# Swap by swap: a minibinder against a phage late promoter transcription accessory protein

The target is the late promoter transcription accessory protein from Caudoviricetes, and the binder is an 88-residue minibinder.

Target sequence: MTLMTEFSKSKTVVSIEIENQKLQDDCSYLEAMIEWADKNNIDVEDIPLLISDVLIAKLKAEQIELNAVKSEKATSTGSLNQWL

Starting binder, the first baseline: EEEEEEEEELEEILEGAGPEAAAKLLKRFRRRRKITKKIRRRIRKALRRYRKKLLNKNNKPPSSTWEEFMLLLKEKLRKLEEAEKKAQ

Computed backbone of the complex, before any changes:
């Protein structure tokens, strides 16, 4: 009798599959992760538990880049002063 | 009406492309639309489950990364719903 979960792929394998999904669909990491989860019958809210830290960093970097294009184009003040 | 505008825009792009390029663009458009509808549905489901977990204090959040991921889902859903309303 098997009590193992259906999901046993390593984080490295999962991350590679998500990278391939992104290339195939020409989409963002977030969209690729959601589509990958759908194909593998994984709940979307569980995705951060299954992917590598490298892929999480790529997701964050891509979302920051996309958000910068959309909304925070202006302002050369404020944020930098906080460091100094 | 908004769907007709999207098809009209696609037709203009296809008009400027050769037959083979037009077929590839149309196939990409249809695939992206189907994927977008699925993604929206999946995000709504994930956010409902997240809200239920927050109401049930027995569940501990796995990490701050998990909370950040849920915020990204909220923003993505907002943008997808806004785009769909414009398409209606």
């Amino acid at each position: 009798m098997t009590l193992m979960t259906e999901f046993s792929k390593s984080k490295t394998v999962v991350s590679i599959e998500i990278e391939n999904q992104k290339l195939q669909d020409d989409c963002s990491y977030l969209e690729a992760m959601i589509e990958w989860a759908d194909k593998n019958n994984i709940d979307v809210e569980d995705i951060p538990l299954l992917i590598s830290d490298v892929l999480i960093a790529k997701l964050k970097a891509e979302q920051i880049e996309l958000n910068a294009v959309k909304s925070e184009k202006a302002t050369s003040t404020g944020s930098l002063n906080q460091w100094l | 009406e908004e769907e007709e505008e999207e098809e009209e825009e696609l037709e203009e792009i296809l008009e400027g492309a050769g037959p083979e390029a037009a077929a590839k663009l149309l196939k990409r458009f249809r695939r992206r639309r189907k994927i977008t509808k699925k993604i929206r549905r999946r995000i709504r489901k994930a956010l409902r489950r997240y809200r239920k977990k927050l109401l049930n204090k027995n569940n501990k959040p796995p990490s701050s990364t998990w909370e950040e991921f849920m915020l990204l889902l909220k923003e993505k859903l907002r943008k997808l719903e806004e785009a769909e309303k414009k398409a209606q």

Every structure and every effect on binding described here was computed, not measured in a lab.

## Round 1: I43T, F69L, K76R

The swaps I43T, F69L and K76R, tried together, were strongly disfavored by the calculation, so the baseline stayed put. In the baseline, Ile43 on helix 2 touched the target's Ile34. On helix 3, Phe69 filled a pocket lined by target Leu30, Val44, Ile47, Pro48 and Leu59, and Lys76 paired with target Glu31. The variant had no dependable modelled placement, so its own contacts can't be read. One likely factor is that Leu69, being smaller and not aromatic, filled the pocket less well, though three swaps were made at once.

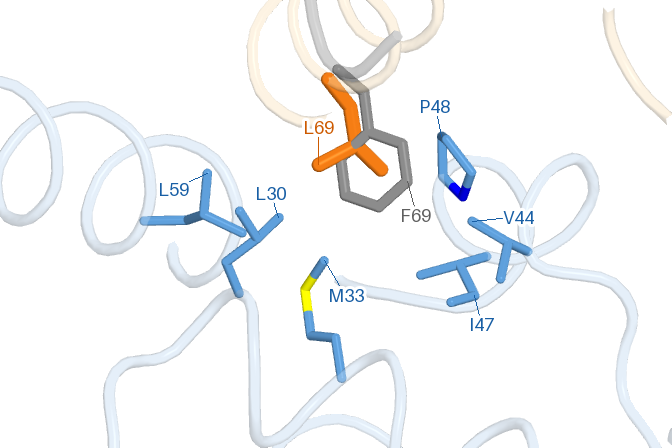
Close-up of F69L, with the old side chain in gray, the new one in orange and target residues Leu30, Met33, Val44, Ile47, Pro48 and Leu59 in blue. Each close-up shows one of several predicted models, with close polar atoms joined by dashes; only those that persist from model to model count as bonds in the text.

## Round 2: R42H, L73F

With R42H on helix 2 and L73F on helix 3, computed binding went down, and the baseline was kept. Arg42 had formed a salt bridge with target Asp38, hydrogen-bonded to the backbone of target Ile42, and rested against Ile34 and Val44. Leu73 had sat against target Leu30 and Val44. No reliable pose came out for the pair. Histidine is shorter than arginine and often uncharged, so it may have held Asp38 less well. Phe73's part can't be separated out.

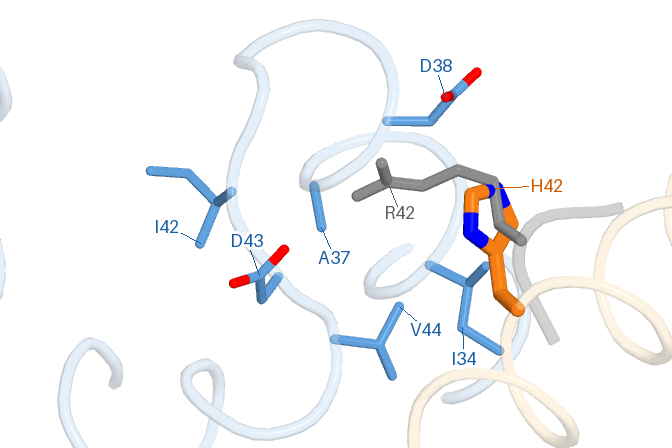
Close-up of R42H with target residues Ile34, Ala37, Asp38, Ile42, Asp43 and Val44.

## Round 3: I39V, A46M, F69L

I39V, A46M and F69L together were expected to reduce affinity by a wide margin, and the baseline did not change. Ile39 had touched target Glu31 and Ile34, and Ala46, also on helix 2, had met target Val44. Phe69 had its full set of pocket contacts. The new contacts are unknown because the variant's placement was uncertain. Both Val39 and Leu69 are smaller than what they replaced, so lost nonpolar contact is a plausible cause, while the longer Met46 may have been hard to fit beside Val44.

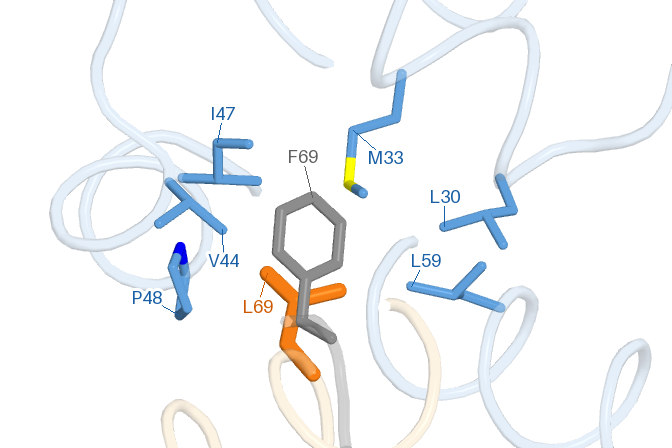
Close-up of F69L with target residues Leu30, Met33, Val44, Ile47, Pro48 and Leu59.

## Round 4: I39F, A46H, K76N

The combination of I39F, A46H and K76N made for much weaker predicted binding and was dropped. This round put bulkier side chains at 39 and 46, facing target Ile34 and Val44, and replaced the lysine that paired with target Glu31. Again the model offered no trustworthy pose. Asn76 has no charge to offer Glu31, which may have contributed, but nothing here isolates it from the two larger rings on helix 2.

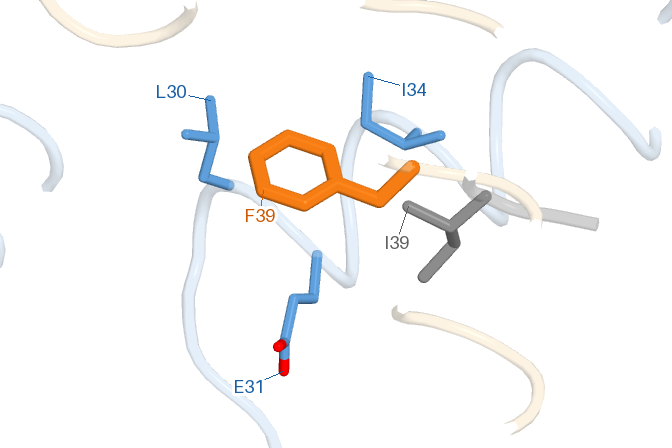
Close-up of I39F with target residues Leu30, Glu31 and Ile34.

## Round 5: R49S, F69D

Swapping in R49S and F69D caused the modelled interface to deteriorate badly, so the baseline carried on. Arg49 on helix 2 had made salt bridges with target Asp43 and Glu45, while Phe69 occupied its nonpolar pocket. The variant could not be placed with confidence. A charged aspartate is a poor match for a pocket of Leu, Val, Ile and Pro, which probably hurt, and Ser49 gave up the positive charge as well.

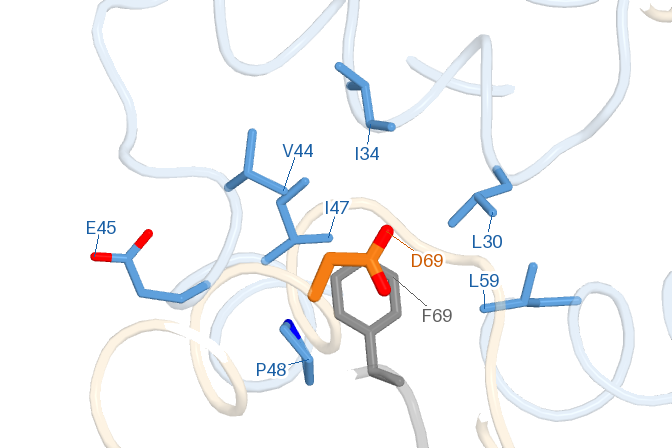
Close-up of F69D, the variant laid onto the earlier design's pose, with target residues Leu30, Ile34, Val44, Glu45, Ile47, Pro48 and Leu59.

## Round 6: I43Y, A46K, T65W

I43Y, A46K and T65W were heavily disfavored by the calculation, and none was carried forward. All three side chains grew. Ile43 had touched target Ile34, Ala46 target Val44, and Thr65, on helix 3, target Ile56. What the larger groups did instead is unclear, since the pose was not dependable. Crowding is the simplest guess, as these spots had held small or medium side chains.

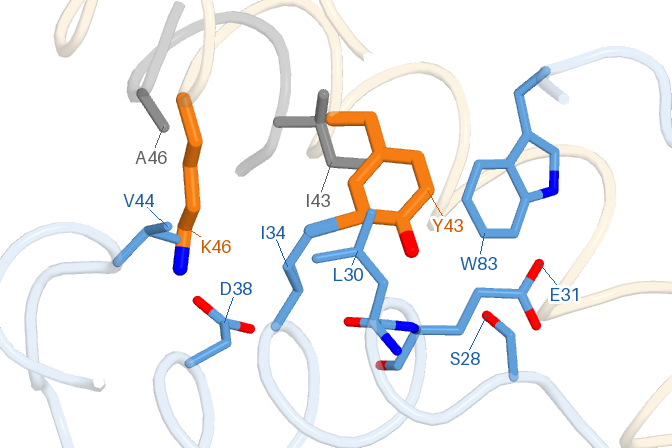
Close-up of A46K and I43Y with target residues Ser28, Leu30, Glu31, Ile34, Asp38, Val44 and Trp83.

## Round 7: A46T, R49M, L72N

For A46T, R49M and L72N, computed binding went down steeply, leaving the baseline as it was. Arg49 had bridged target Asp43 and Glu45, and Leu72 on helix 3 had lain against target Leu59 and Gln63. No firm pose was available for the variant. Met49 lacks the charge that suited two acids, and polar Asn72 is a weaker partner for Leu59. Either could matter, and the round doesn't say which.

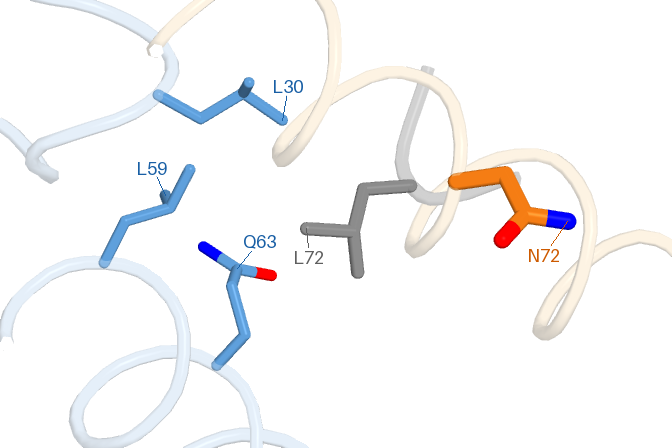
Close-up of L72N, the variant laid onto the earlier design's pose, with target residues Leu30, Leu59 and Gln63.

## Round 8: W66Q, K76R, K85R

W66Q, K76R and K85R, all on helix 3, were favored by the calculation and became the new baseline. Trp66 had hydrogen-bonded to the backbone of target Glu45 and touched Pro48; Gln66 kept the hydrogen bond and let Pro48 go. Arg76 kept both the salt bridge with target Glu31 and the contact with Leu30. Residue 85 had no steady target contact before or after. Elsewhere, binder Tyr50 and Leu54 now reached target Trp83, and Leu55 reached Leu84. These extra nonpolar contacts may account for the gain, but no single swap can claim it.

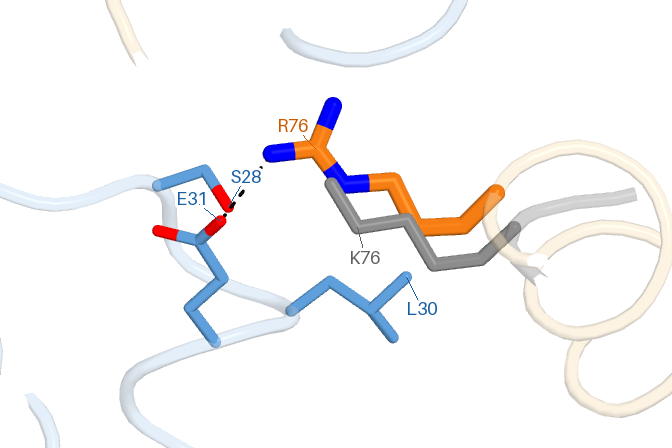
Close-up of K76R with target residues Ser28, Leu30 and Glu31.

## Round 9: R49H, L73Q

R49H with L73Q was expected to reduce affinity severely, and the new baseline held. Arg49 still bridged target Asp43 and Glu45, and Leu73 still sat against Leu30 and Val44. The variant's pose was too uncertain to read. Polar Gln73 is a poor match for Leu30 and Val44, a likely part of the problem, alongside the weaker charge of His49.

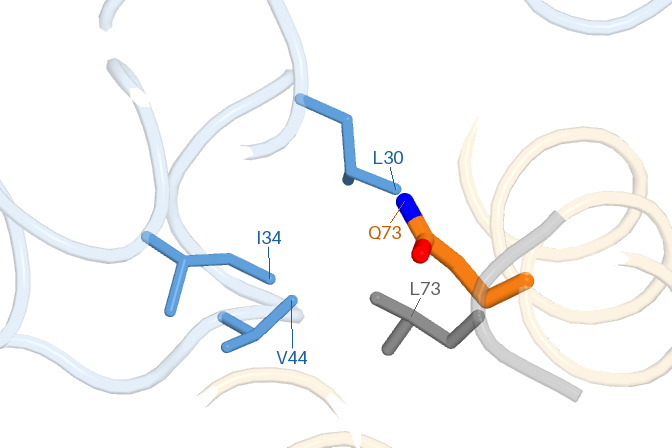
Close-up of L73Q with target residues Leu30, Ile34 and Val44.

## Round 10: I35L, K38Q

The swaps I35L and K38Q, both on helix 2, left predicted binding about level, and the baseline was retained. Ile35 had only light contact with target Asp25 and Glu35, and Leu35 only light contact with Glu35. Lys38 had a salt bridge with target Glu35, whereas Gln38 had no steady partner. Losing that bridge without a clear penalty suggests it added little in this setting, unless Leu35 quietly compensated.

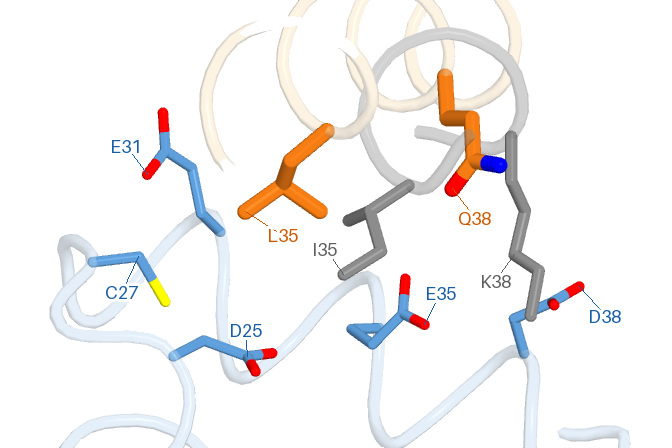
Close-up of I35L and K38Q with target residues Asp25, Cys27, Glu31, Glu35 and Asp38.

## Round 11: L72I, L73K, E75K

On helix 3, L72I, L73K and E75K gave far weaker predicted binding, so the baseline remained. Leu72 had met target Leu59 and Gln63, Leu73 had met Leu30 and Val44, and Glu75 had no steady contact. The model settled on no clear pose. Placing a charged lysine against Leu30 and Val44 is the most obvious mismatch, though the other two swaps can't be cleared.

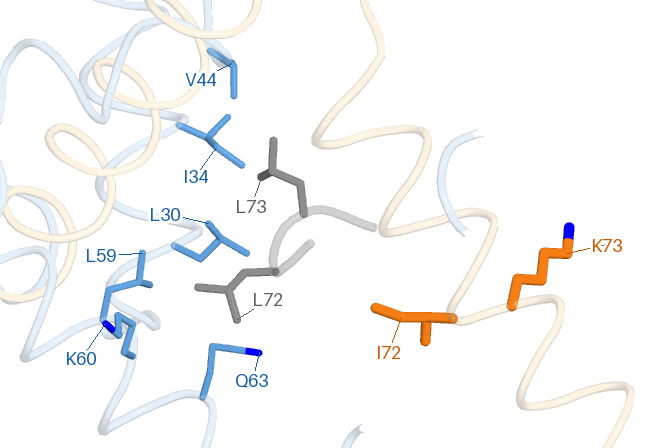
Close-up of L73K and L72I, the variant laid onto the earlier design's pose, with target residues Leu30, Ile34, Val44, Leu59, Lys60 and Gln63.

## Round 12: R51E, F69L

R51E and F69L made the modelled interface worse, and the baseline was kept. This time the pose was readable. Leu69 touched only target Met33 and Pro48, where Phe69 had reached five residues. Arg51, on helix 2, had brushed Trp83, and Glu51 had no steady contact. The binder also shifted, losing its contacts with target Trp83 and Leu84 while Tyr50 gained Glu45 and Leu72 gained Lys60. The smaller Leu69 probably filled the pocket less fully, but R51E may share the blame.

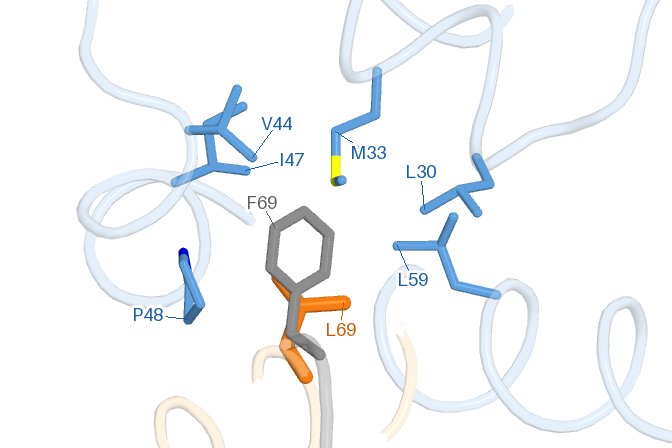
Close-up of F69L with target residues Leu30, Met33, Val44, Ile47, Pro48 and Leu59.

## Round 13: I35R, R42E

With I35R and R42E on helix 2, predicted binding was stronger, and the pair became the baseline. Ile35 had made only light contact; Arg35 hydrogen-bonded to the backbone of target Asp25. Arg42 had paired with target Asp38, and Glu42 instead sat near that acid with like charge, keeping only Ile34. Arg31's salt bridge with Asp25 and Leu73's contact with Val44 were lost too. Arg35's new bond may have outweighed these losses, but the contacts alone don't fully explain the gain.

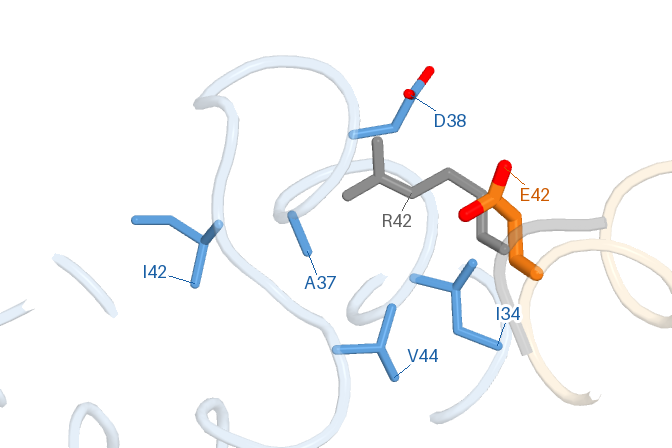
Close-up of R42E with target residues Ile34, Ala37, Asp38, Ile42 and Val44.

## Round 14: R51S, F69E

R51S and F69E sent computed binding down sharply, and neither was kept. Arg51 had touched target Trp83 and hydrogen-bonded to its backbone, and Phe69 still held its five-residue pocket. The variant had no pose worth reading. As with aspartate earlier, a charged Glu69 likely suits that nonpolar pocket badly, though Ser51 also gave up a long side chain near Trp83.

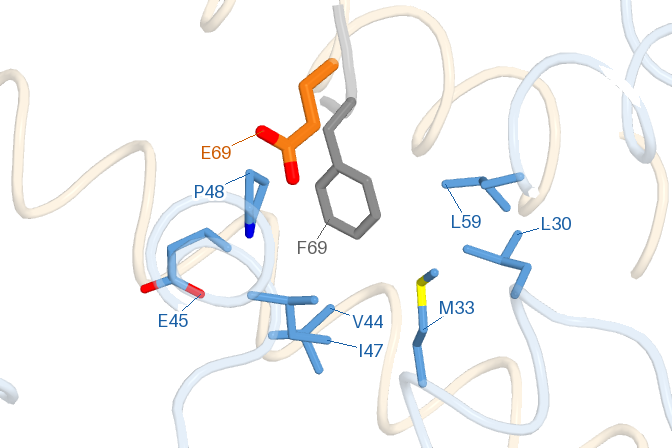
Close-up of F69E, the variant laid onto the earlier design's pose, with target residues Leu30, Met33, Val44, Glu45, Ile47, Pro48 and Leu59.

## Round 15: A46I, E75L

A46I and E75L were disfavored by the calculation, so the baseline stood. Ile46 kept target Val44 and added Ile34, while residue 75 had no steady contact either way. The pose moved: Arg35, Thr65 and Gln66 picked up contacts with Asp26, Pro48 and Asp46, while Lys38 lost its salt bridge with Asp38, Glu42 lost Ile34 and Arg49 lost some contact with Asp43. Bulkier Ile46 may have forced the shift, but the contacts don't settle why the result was worse.

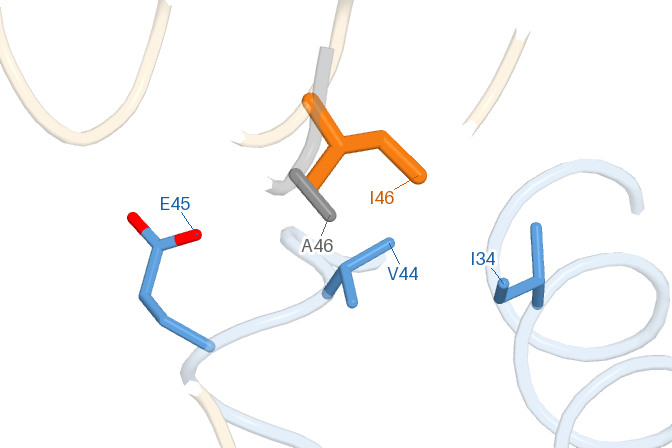
Close-up of A46I with target residues Ile34, Val44 and Glu45.

## Round 16: I39T, K79M

I39T on helix 2 and K79M on helix 3 were expected to enhance affinity, and both were carried forward. Thr39 kept target Ile34 but dropped Glu31. Lys79 had only grazed target Asn67, whereas Met79 lay against Leu66, Asn67 and Lys70. In the shifted pose, Glu75 gained Gln63 and a hydrogen bond to Asn67, and Glu42 no longer crowded Asp38; contacts from Ile43 to Ile34 and Arg51 to Trp83 were lost. Met79's nonpolar side chain probably suits Leu66 better than lysine did, though I39T was not tested apart from it.

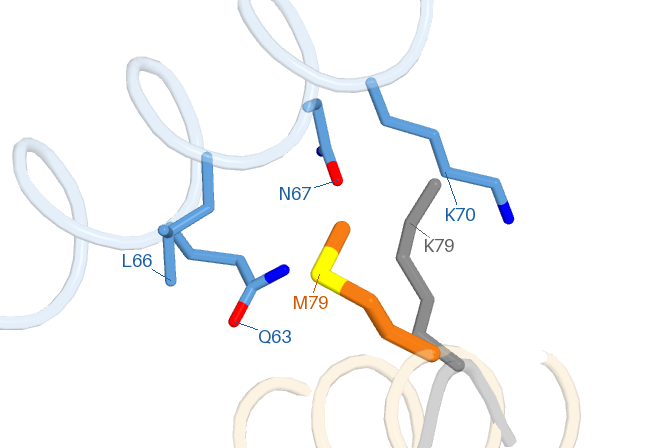
Close-up of K79M, the old binder laid onto the new pose, with target residues Gln63, Leu66, Asn67 and Lys70.

## The final design

The last baseline is the best design overall, with predicted binding far stronger than the starting binder's. It carries I35R, I39T, R42E, W66Q, K76R, K79M and K85R.

Final binder: EEEEEEEEELEEILEGAGPEAAAKLLKRFRRRRKRTKKTRREIRKALRRYRKKLLNKNNKPPSSTQEEFMLLLKERLRMLEEAERKAQ

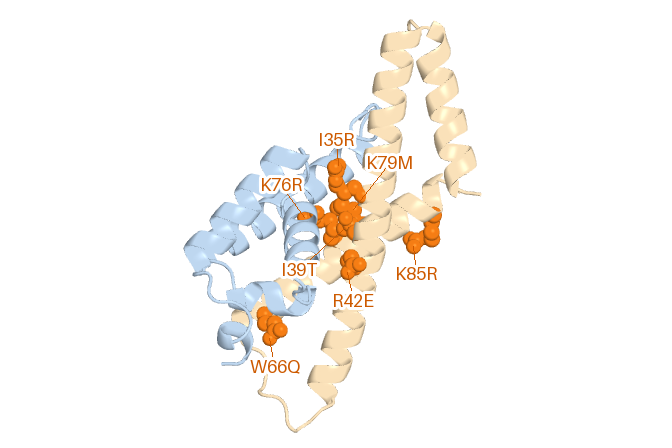
The whole final complex, with the target in pale blue, the binder in pale orange and the side chains that differ from the start as orange spheres.

## What this target wants from a binder

The predictions favor a nonpolar core on helix 3. Position 69 looks best as phenylalanine, set among target Val44, Ile47, Pro48 and Leu59: leucine, aspartate and glutamate all came out worse there, though always alongside other swaps. Leucine is the safe choice at 72 and 73, since every replacement tried arrived in a losing set. Methionine at 79 extends this surface along Leu66, Asn67 and Lys70.

Around that core, the target offers many acids, and positive charge on helix 2 generally suits them. Arg49 pairs with Asp43 and Glu45, and no round that replaced it did well. Arg35 reaches the Asp25 backbone. Yet not every salt bridge counts equally: K38Q came with no clear change, and R42E was in a winning pair despite giving up Asp38. At 76, arginine appeared in both a losing and a winning set, so it seems tolerated, and in the final pose it pairs with Glu62.

Small side chains look wise at 46, where every larger one tried was in a losing set. At 39, threonine was part of a gain, while valine and phenylalanine were not. At 66, glutamine can replace tryptophan and keep the hydrogen bond to Glu45's backbone. Above all, avoid putting charge into the Phe69 pocket or polar groups at 73. Most swaps were tested in company, so these are leanings for single positions, not proofs.